User: The target is response regulator rcp1 from Spirosomataceae: MTQSTIFLVDDDDDDIYLAQLTFTKHFPAWALTSFCDGQALIDHLSEHPNAALPNLIILDLNMPRLTGFETLAALKAHPAWQQVPVAILTTSSTADDRERSYALGACAFMTKPATVEQLATIIVEGETLCNPE

The starting minibinder is: DEELRRELIEIYQEVYRDAYDARKEVAREKRQLQRERDNDEEKRRRLERLEILEFILDIIDTILEQIERELFRDRRRRRRRRRRRRRR

This is the structural model for those sequences.
Amino acid sequence: MTQSTIFLVDDDDDDIYLAQLTFTKHFPAWALTSFCDGQALIDHLSEHPNAALPNLIILDLNMPRLTGFETLAALKAHPAWQQVPVAILTTSSTADDRERSYALGACAFMTKPATVEQLATIIVEGETLCNPE
Amino acid sequence: DEELRRELIEIYQEVYRDAYDARKEVAREKRQLQRERDNDEEKRRRLERLEILEFILDIIDTILEQIERELFRDRRRRRRRRRRRRRR
């Protein structure tokens, strides 16, 4: 049986709240677990090394302390975590941020707010988008 | 043409952002109101008004989702389309 979990990393409480509502309404088969910054995500993964990894991490770039770029780099440098697909969801629309995100190993880049269709695409087609072969 | 399509997508995304921001504000106000200790008639009326706004925003979101599907219809068709006669 496929158990389906997505981690959301975002420091905006209102964006987290609306994401939870969106997943409850449109993606009820997917559990959404949220973290308020990149350090909280890294701490969780470090403290639970035997727990199943999420199918996808949705990551904001503009966070205090540990930025989204730093978090992405840490995820992709870690042998156990580097295989988890990471999609960026951020207020930034610059080509520099997009290019840097892909260079660091992100497999998708979305500008906030993500539409239901955009989320469905990365959830349903994530294997193709994040692991093109 | 491709430049026109990009402009329409950008306009759509700006409209979608505005609707999202409105929903975000309504949700924030509803949560703040629900934290108030008094549960009087005025609170009930304000909550009812916010719930009506959420319903209107749900309708707007449904419309925007349909517009998005039309704007990106060719991309989805190309990904799923295949004539294929698959070998089984």

All structures and binding effects here are computed predictions, not measurements.

On the binder's second helix, D58 forms a salt bridge with target K25. True or false: the D58→E variant is predicted to bind less tightly.

Reply: False; predicted binding is tighter, so this becomes the parent sequence. E58 only grazes target K25, which gains a hydrogen bond from binder T62. That new partner may explain the improvement.

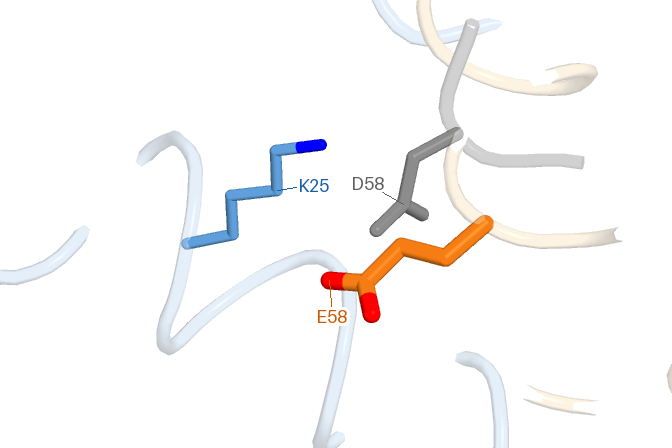
D58→E beside target K25, with the old side chain gray, the new one orange and target residues blue. In every panel, a dashed line is a polar contact in that particular model; the discussion ignores those that don't recur across predictions.

User: Second-helix E68 hydrogen-bonds to target T115 and rests against E117. Is E68→K predicted to strengthen or weaken binding?

Reply: Predicted to weaken it greatly. No reliable pose emerges, so the cause is unclear; lysine might seem suited to the acidic target E117.

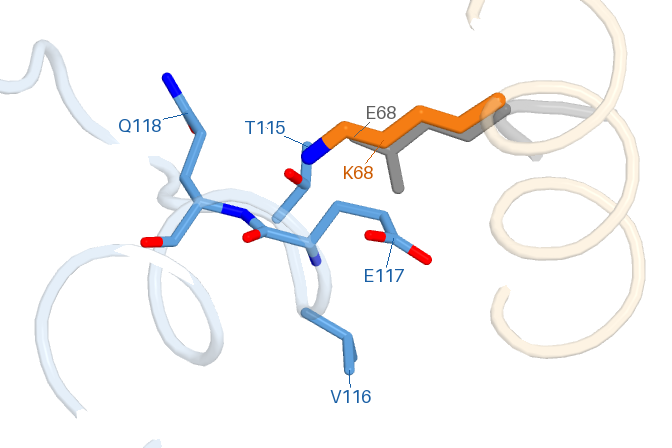
E68→K on the parent's pose, with target T115, V116, E117 and Q118.

User: Second-helix R79 has no lasting target contact in the parent sequence. What is the predicted verdict on R79→L: tighter, looser or the same?

Reply: About the same, and the edit is dropped. Leucine also finds no partner, and new contacts from binder E65 and E68 bring no clear benefit.

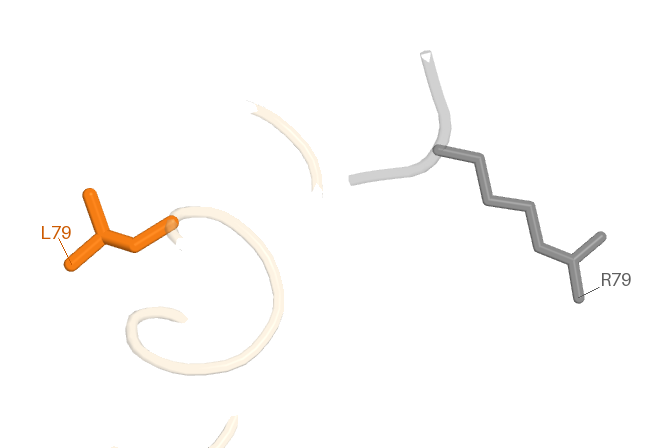
R79→L, with the old binder laid onto the new pose.

User: T62→D/E68→F/R83→E alters the second helix. T62 hydrogen-bonds to target K25, E68 meets T115 and E117, and R83 has no stable partner. Is predicted binding stronger or weaker?

Reply: Stronger, making this the parent sequence. D62 forms a salt bridge with target K25, F68 lies against E117, and E83 stays free. Binder E65 gains a hydrogen bond to target V116's backbone, though others are lost. Charge pairing and aromatic packing may both help, but no edit is isolated.

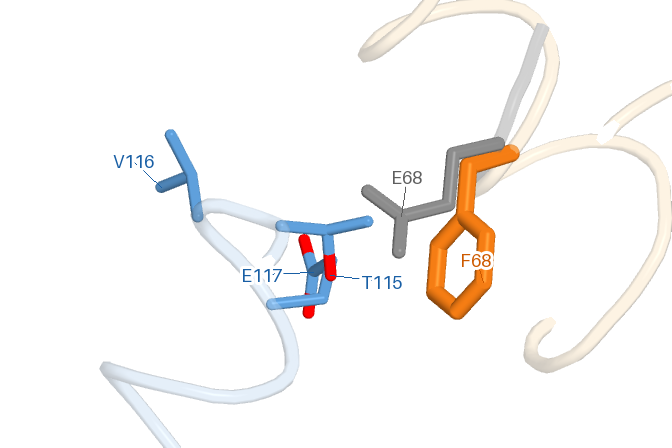
E68→F with target T115, V116 and E117.

User: First-helix K30 just brushes target Y17. Does K30→P make this a weaker binder in the predictions?

Reply: Yes, far weaker, with no dependable pose. Proline cannot donate a backbone hydrogen bond and probably disrupts the helix.

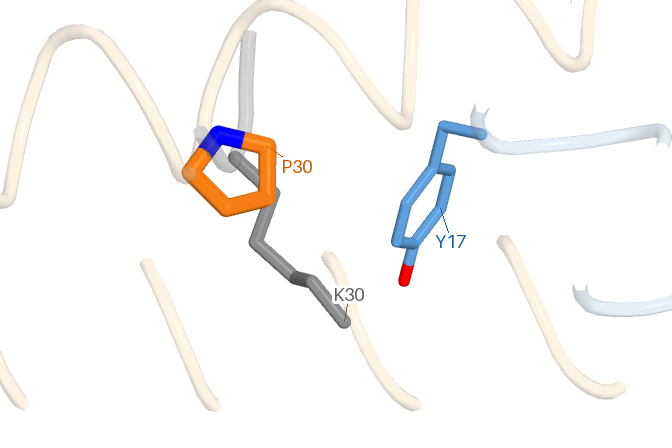
K30→P on the parent's pose, with target Y17.

User: A22 has no steady partner, R28 touches target D14, and E65 contacts T115 and V116. True or false: A22→V/R28→K/E65→D lowers predicted affinity.

Reply: True, so the parent sequence stays. V22 finds no partner and K28 still touches target D14, while D65 scarcely reaches V116. Lost reach or valine's poor helix propensity could contribute.

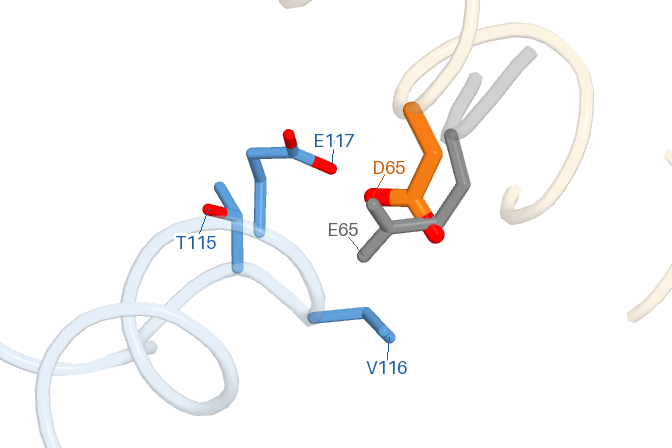
E65→D with target T115, V116 and E117.

User: Y20 hydrogen-bonds to target D15 and sits against L18 and P113. R31 pairs with target D14 and touches Y17, while E58 grazes K25. Should Y20→V/R31→N/E58→Q strengthen or weaken predicted binding?

Reply: It is predicted to weaken it sharply, leaving no trustworthy pose. Losing both the aromatic ring and the positive charge plausibly loosens the first helix, though the edits cannot be separated.

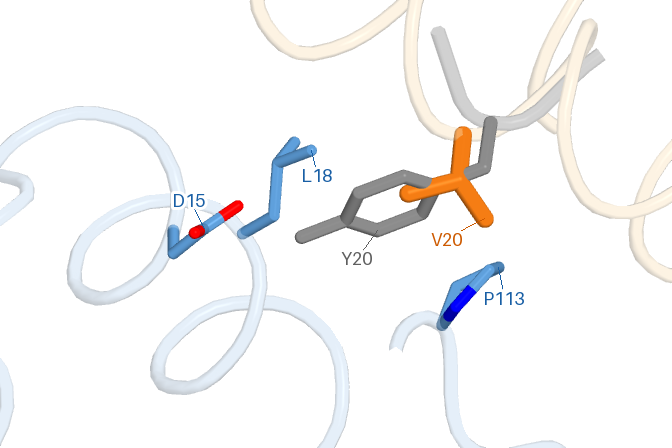
Y20→V on the parent's pose, with target D15, L18 and P113.

User: Second-helix R76 currently makes no consistent target contact. Is R76→W computed to bind tighter, looser or the same?

Reply: Much tighter in the predictions, and it becomes the parent sequence. W76 settles against target Q118 and T121, binder R73 and R77 engage E117, and binder Y16 hydrogen-bonds to A114's backbone. The broad indole probably seats the second helix more firmly against the target's helix.

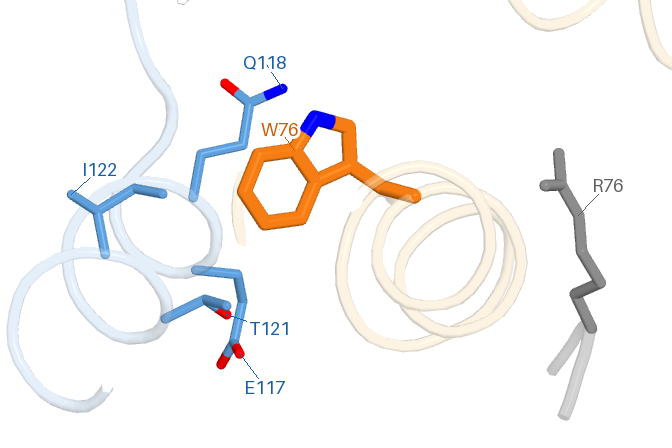
R76→W with target E117, Q118, T121 and I122, the old binder laid onto the new pose.

User: E54 skims target Y17, F68 covers T115, E117 and Q118, and R69 touches E117. Pick the word for the modelled binding of E54→A/F68→G/R69→M: stronger or weaker?

Reply: Weaker, by a wide margin. None of the new residues holds a contact, and binder R73 lets go of target E117. Glycine is a likely contributor, since it removes the ring and destabilizes helices, but it is not tested alone.

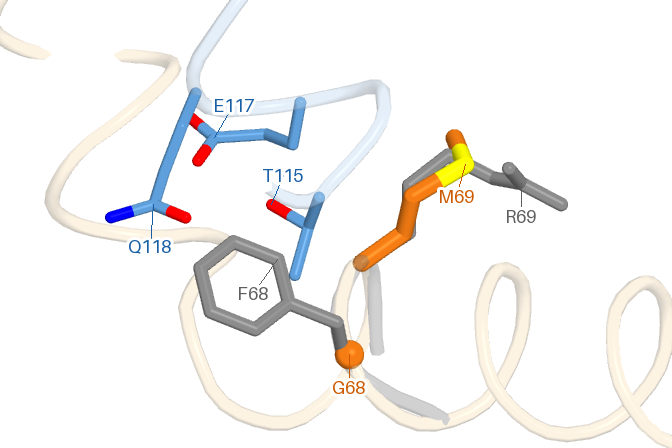
F68→G/R69→M with target T115, E117 and Q118.

User: K24 forms salt bridges with target D12 and D15. R80 hydrogen-bonds to target Y102 and C107's backbone and pairs with E125, while R84 touches E125 and L129. Does K24→R/R80→N/R84→S weaken predicted binding?

Reply: Yes, it does. R24 adds a salt bridge with target D14, and S84 hydrogen-bonds to the C107 and L129 backbones, but N80 makes only glancing contacts. Binder E83 also loses its bond to target Y102. Short polar side chains may cover this patch too thinly.

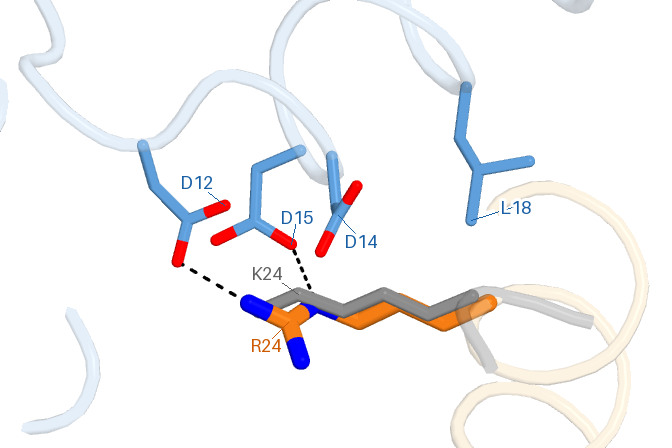
K24→R with target D12, D14, D15 and L18.

User: E54 lightly touches target Y17, D62 pairs with K25, and R84 lies along E125 and L129. True or false: E54→K/D62→E/R84→Y is expected to bind less tightly.

Reply: True, and the predicted loss is large. Without a credible pose, the charge reversal, longer acid and added ring all remain suspects.

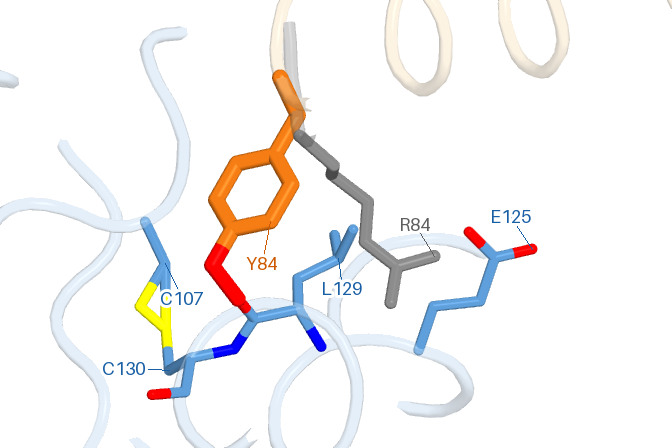
R84→Y with target C107, E125, L129 and C130.

User: First-helix R28 leans on target D14 and forms a salt bridge with it. Is R28→K predicted to strengthen or weaken binding?

Reply: Neither; predicted binding hardly moves, and the parent sequence stays. K28 touches target D14 without the salt bridge, which suggests that bond is dispensable, perhaps because binder R31 also pairs with D14.

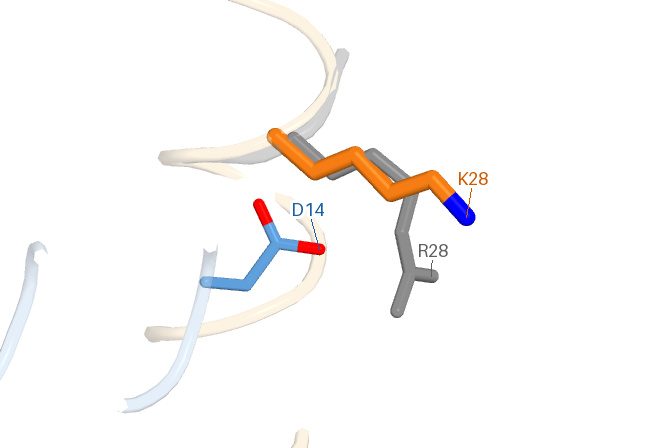
R28→K with target D14.

User: Y16 contacts target P113, T115 and A114's backbone, R17 touches P113, and E83 now bonds with R98 and Y102. Your predicted verdict on Y16→F/R17→K/E83→D: tighter, looser or the same?

Reply: Essentially the same, so it is not kept. F16 and K17 still cover the target's P113 loop, and D83 retains the R98 salt bridge. The hydrogen bonds lost at binder positions 16 and 83 seem to matter little.

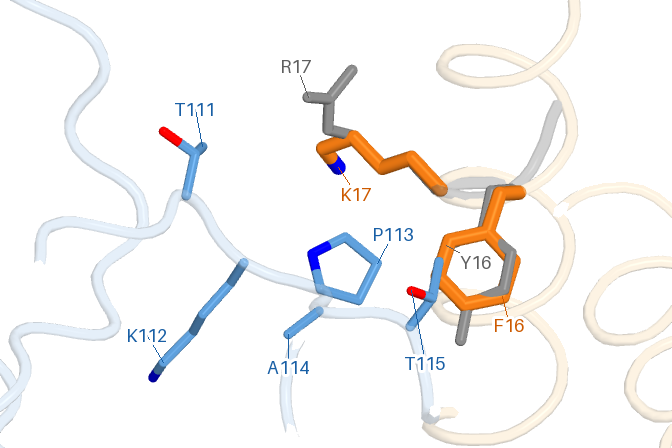
Y16→F/R17→K with target T111, K112, P113, A114 and T115.

User: D61 has no lasting partner, E65 meets target T115 and V116, and R80 reaches Y102, C107, A108, I122 and E125. Is predicted binding stronger or weaker with D61→T/E65→D/R80→L?

Reply: Neither; about equal, leaving the parent sequence in place. T61 stays free, D65 keeps the hydrogen bond to target V116, and L80 nestles against A108 and L129. Hydrophobic contact, plus new salt bridges from binder R69 and R81, may offset R80's lost bonds.

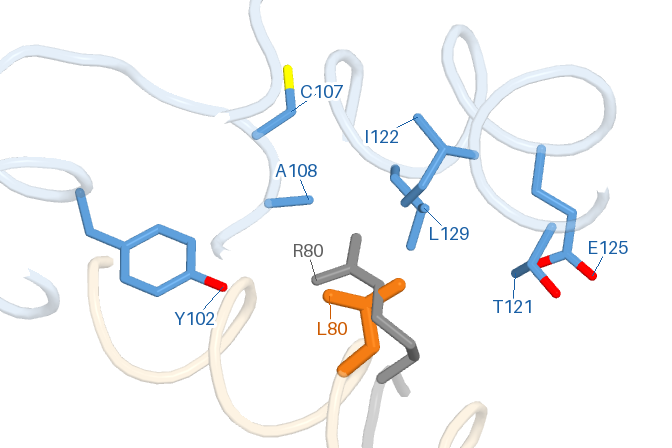
R80→L with target Y102, C107, A108, T121, I122, E125 and L129.

User: Y16 lies on the target's P113 loop, R69 touches target E117, and R77 forms a salt bridge with it. Does Y16→M/R69→Y/R77→S make a weaker predicted binder?

Reply: Yes, weaker. M16 touches only target P113, Y69 stays against E117, and S77 has no partner. Reduced loop coverage and less positive charge near E117 are both plausible causes.

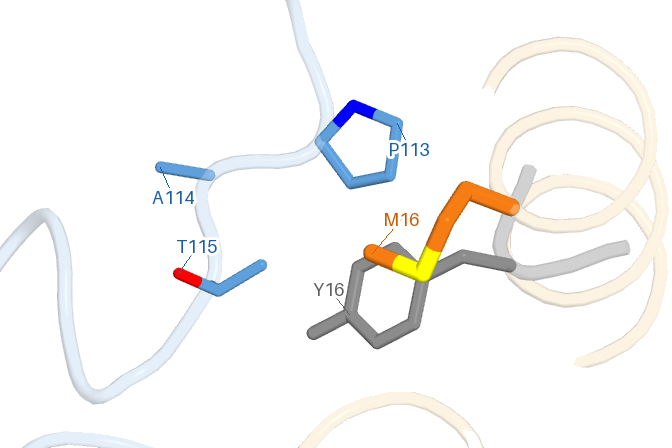
Y16→M with target P113, A114 and T115.

User: E65 touches target T115 and V116 and hydrogen-bonds to the latter's backbone. True or false: E65→D alone reduces predicted affinity.

Reply: False; it is roughly unchanged, and the edit is not kept. D65 still touches target V116, and binder R69 gains a salt bridge with E117. With R28→K also neutral, the earlier A22→V/R28→K/E65→D loss may reflect valine or the combination, although the parent sequence has since changed.

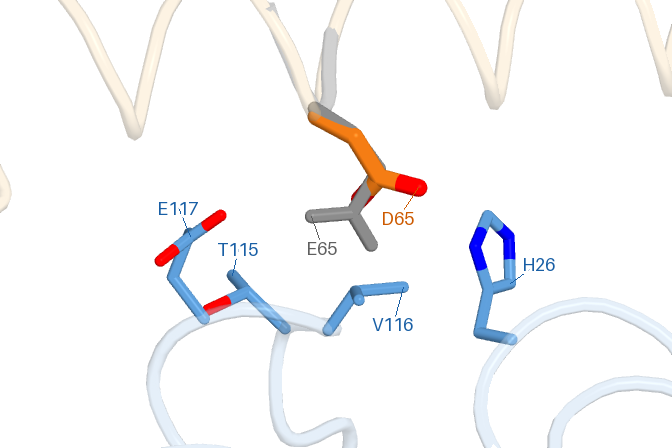
E65→D with target H26, T115, V116 and E117.

User: First-helix A27 sits against target Y17. Is A27→L predicted to strengthen or weaken binding?

Reply: Predicted to weaken it. L27 reaches target D14, Y17 and L18, but binder K24, R28 and R31 each lose packing there. The bulkier side chain probably crowds its neighbors away.

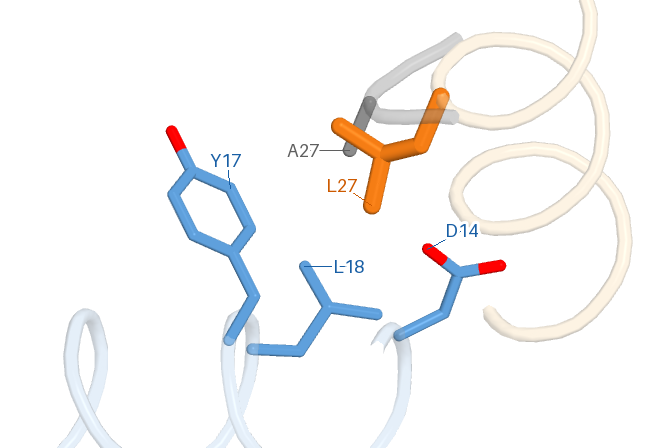
A27→L with target D14, Y17 and L18.

User: Which design comes out best, and what does this target want?

Reply: The best carries D58→E/T62→D/E68→F/R76→W/R83→E and is predicted to bind far better than the start: DEELRRELIEIYQEVYRDAYDARKEVAREKRQLQRERDNDEEKRRRLERLEILEFILEIIDDILEQIFRELFRDRWRRRRRRERRRRR

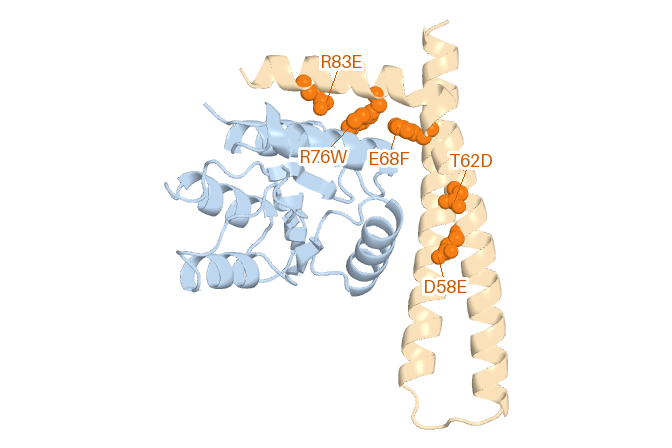
The final complex, target pale blue and binder pale orange, with changed side chains as orange spheres.

On the binder's first helix, the predictions favor aromatic rings at 16 and 20 by the target's P113 loop and L18. They also favor positive residues at 24 and 31 facing target D12, D14 and D15, and a small residue at 27 against Y17.

On the second helix, the clearest single gain is tryptophan at 76 against target Q118 and T121. Grouped edits support aspartate at 62 for target K25, phenylalanine at 68, and arginines around E117. Position 80 appears to accept arginine or leucine near target A108, while 28, 65 and 79 tolerate the substitutions tried.

The predictions argue against proline or glycine within these helices, lysine at 68, extra bulk at 27, and shortening both 80 and 84 to small polar residues.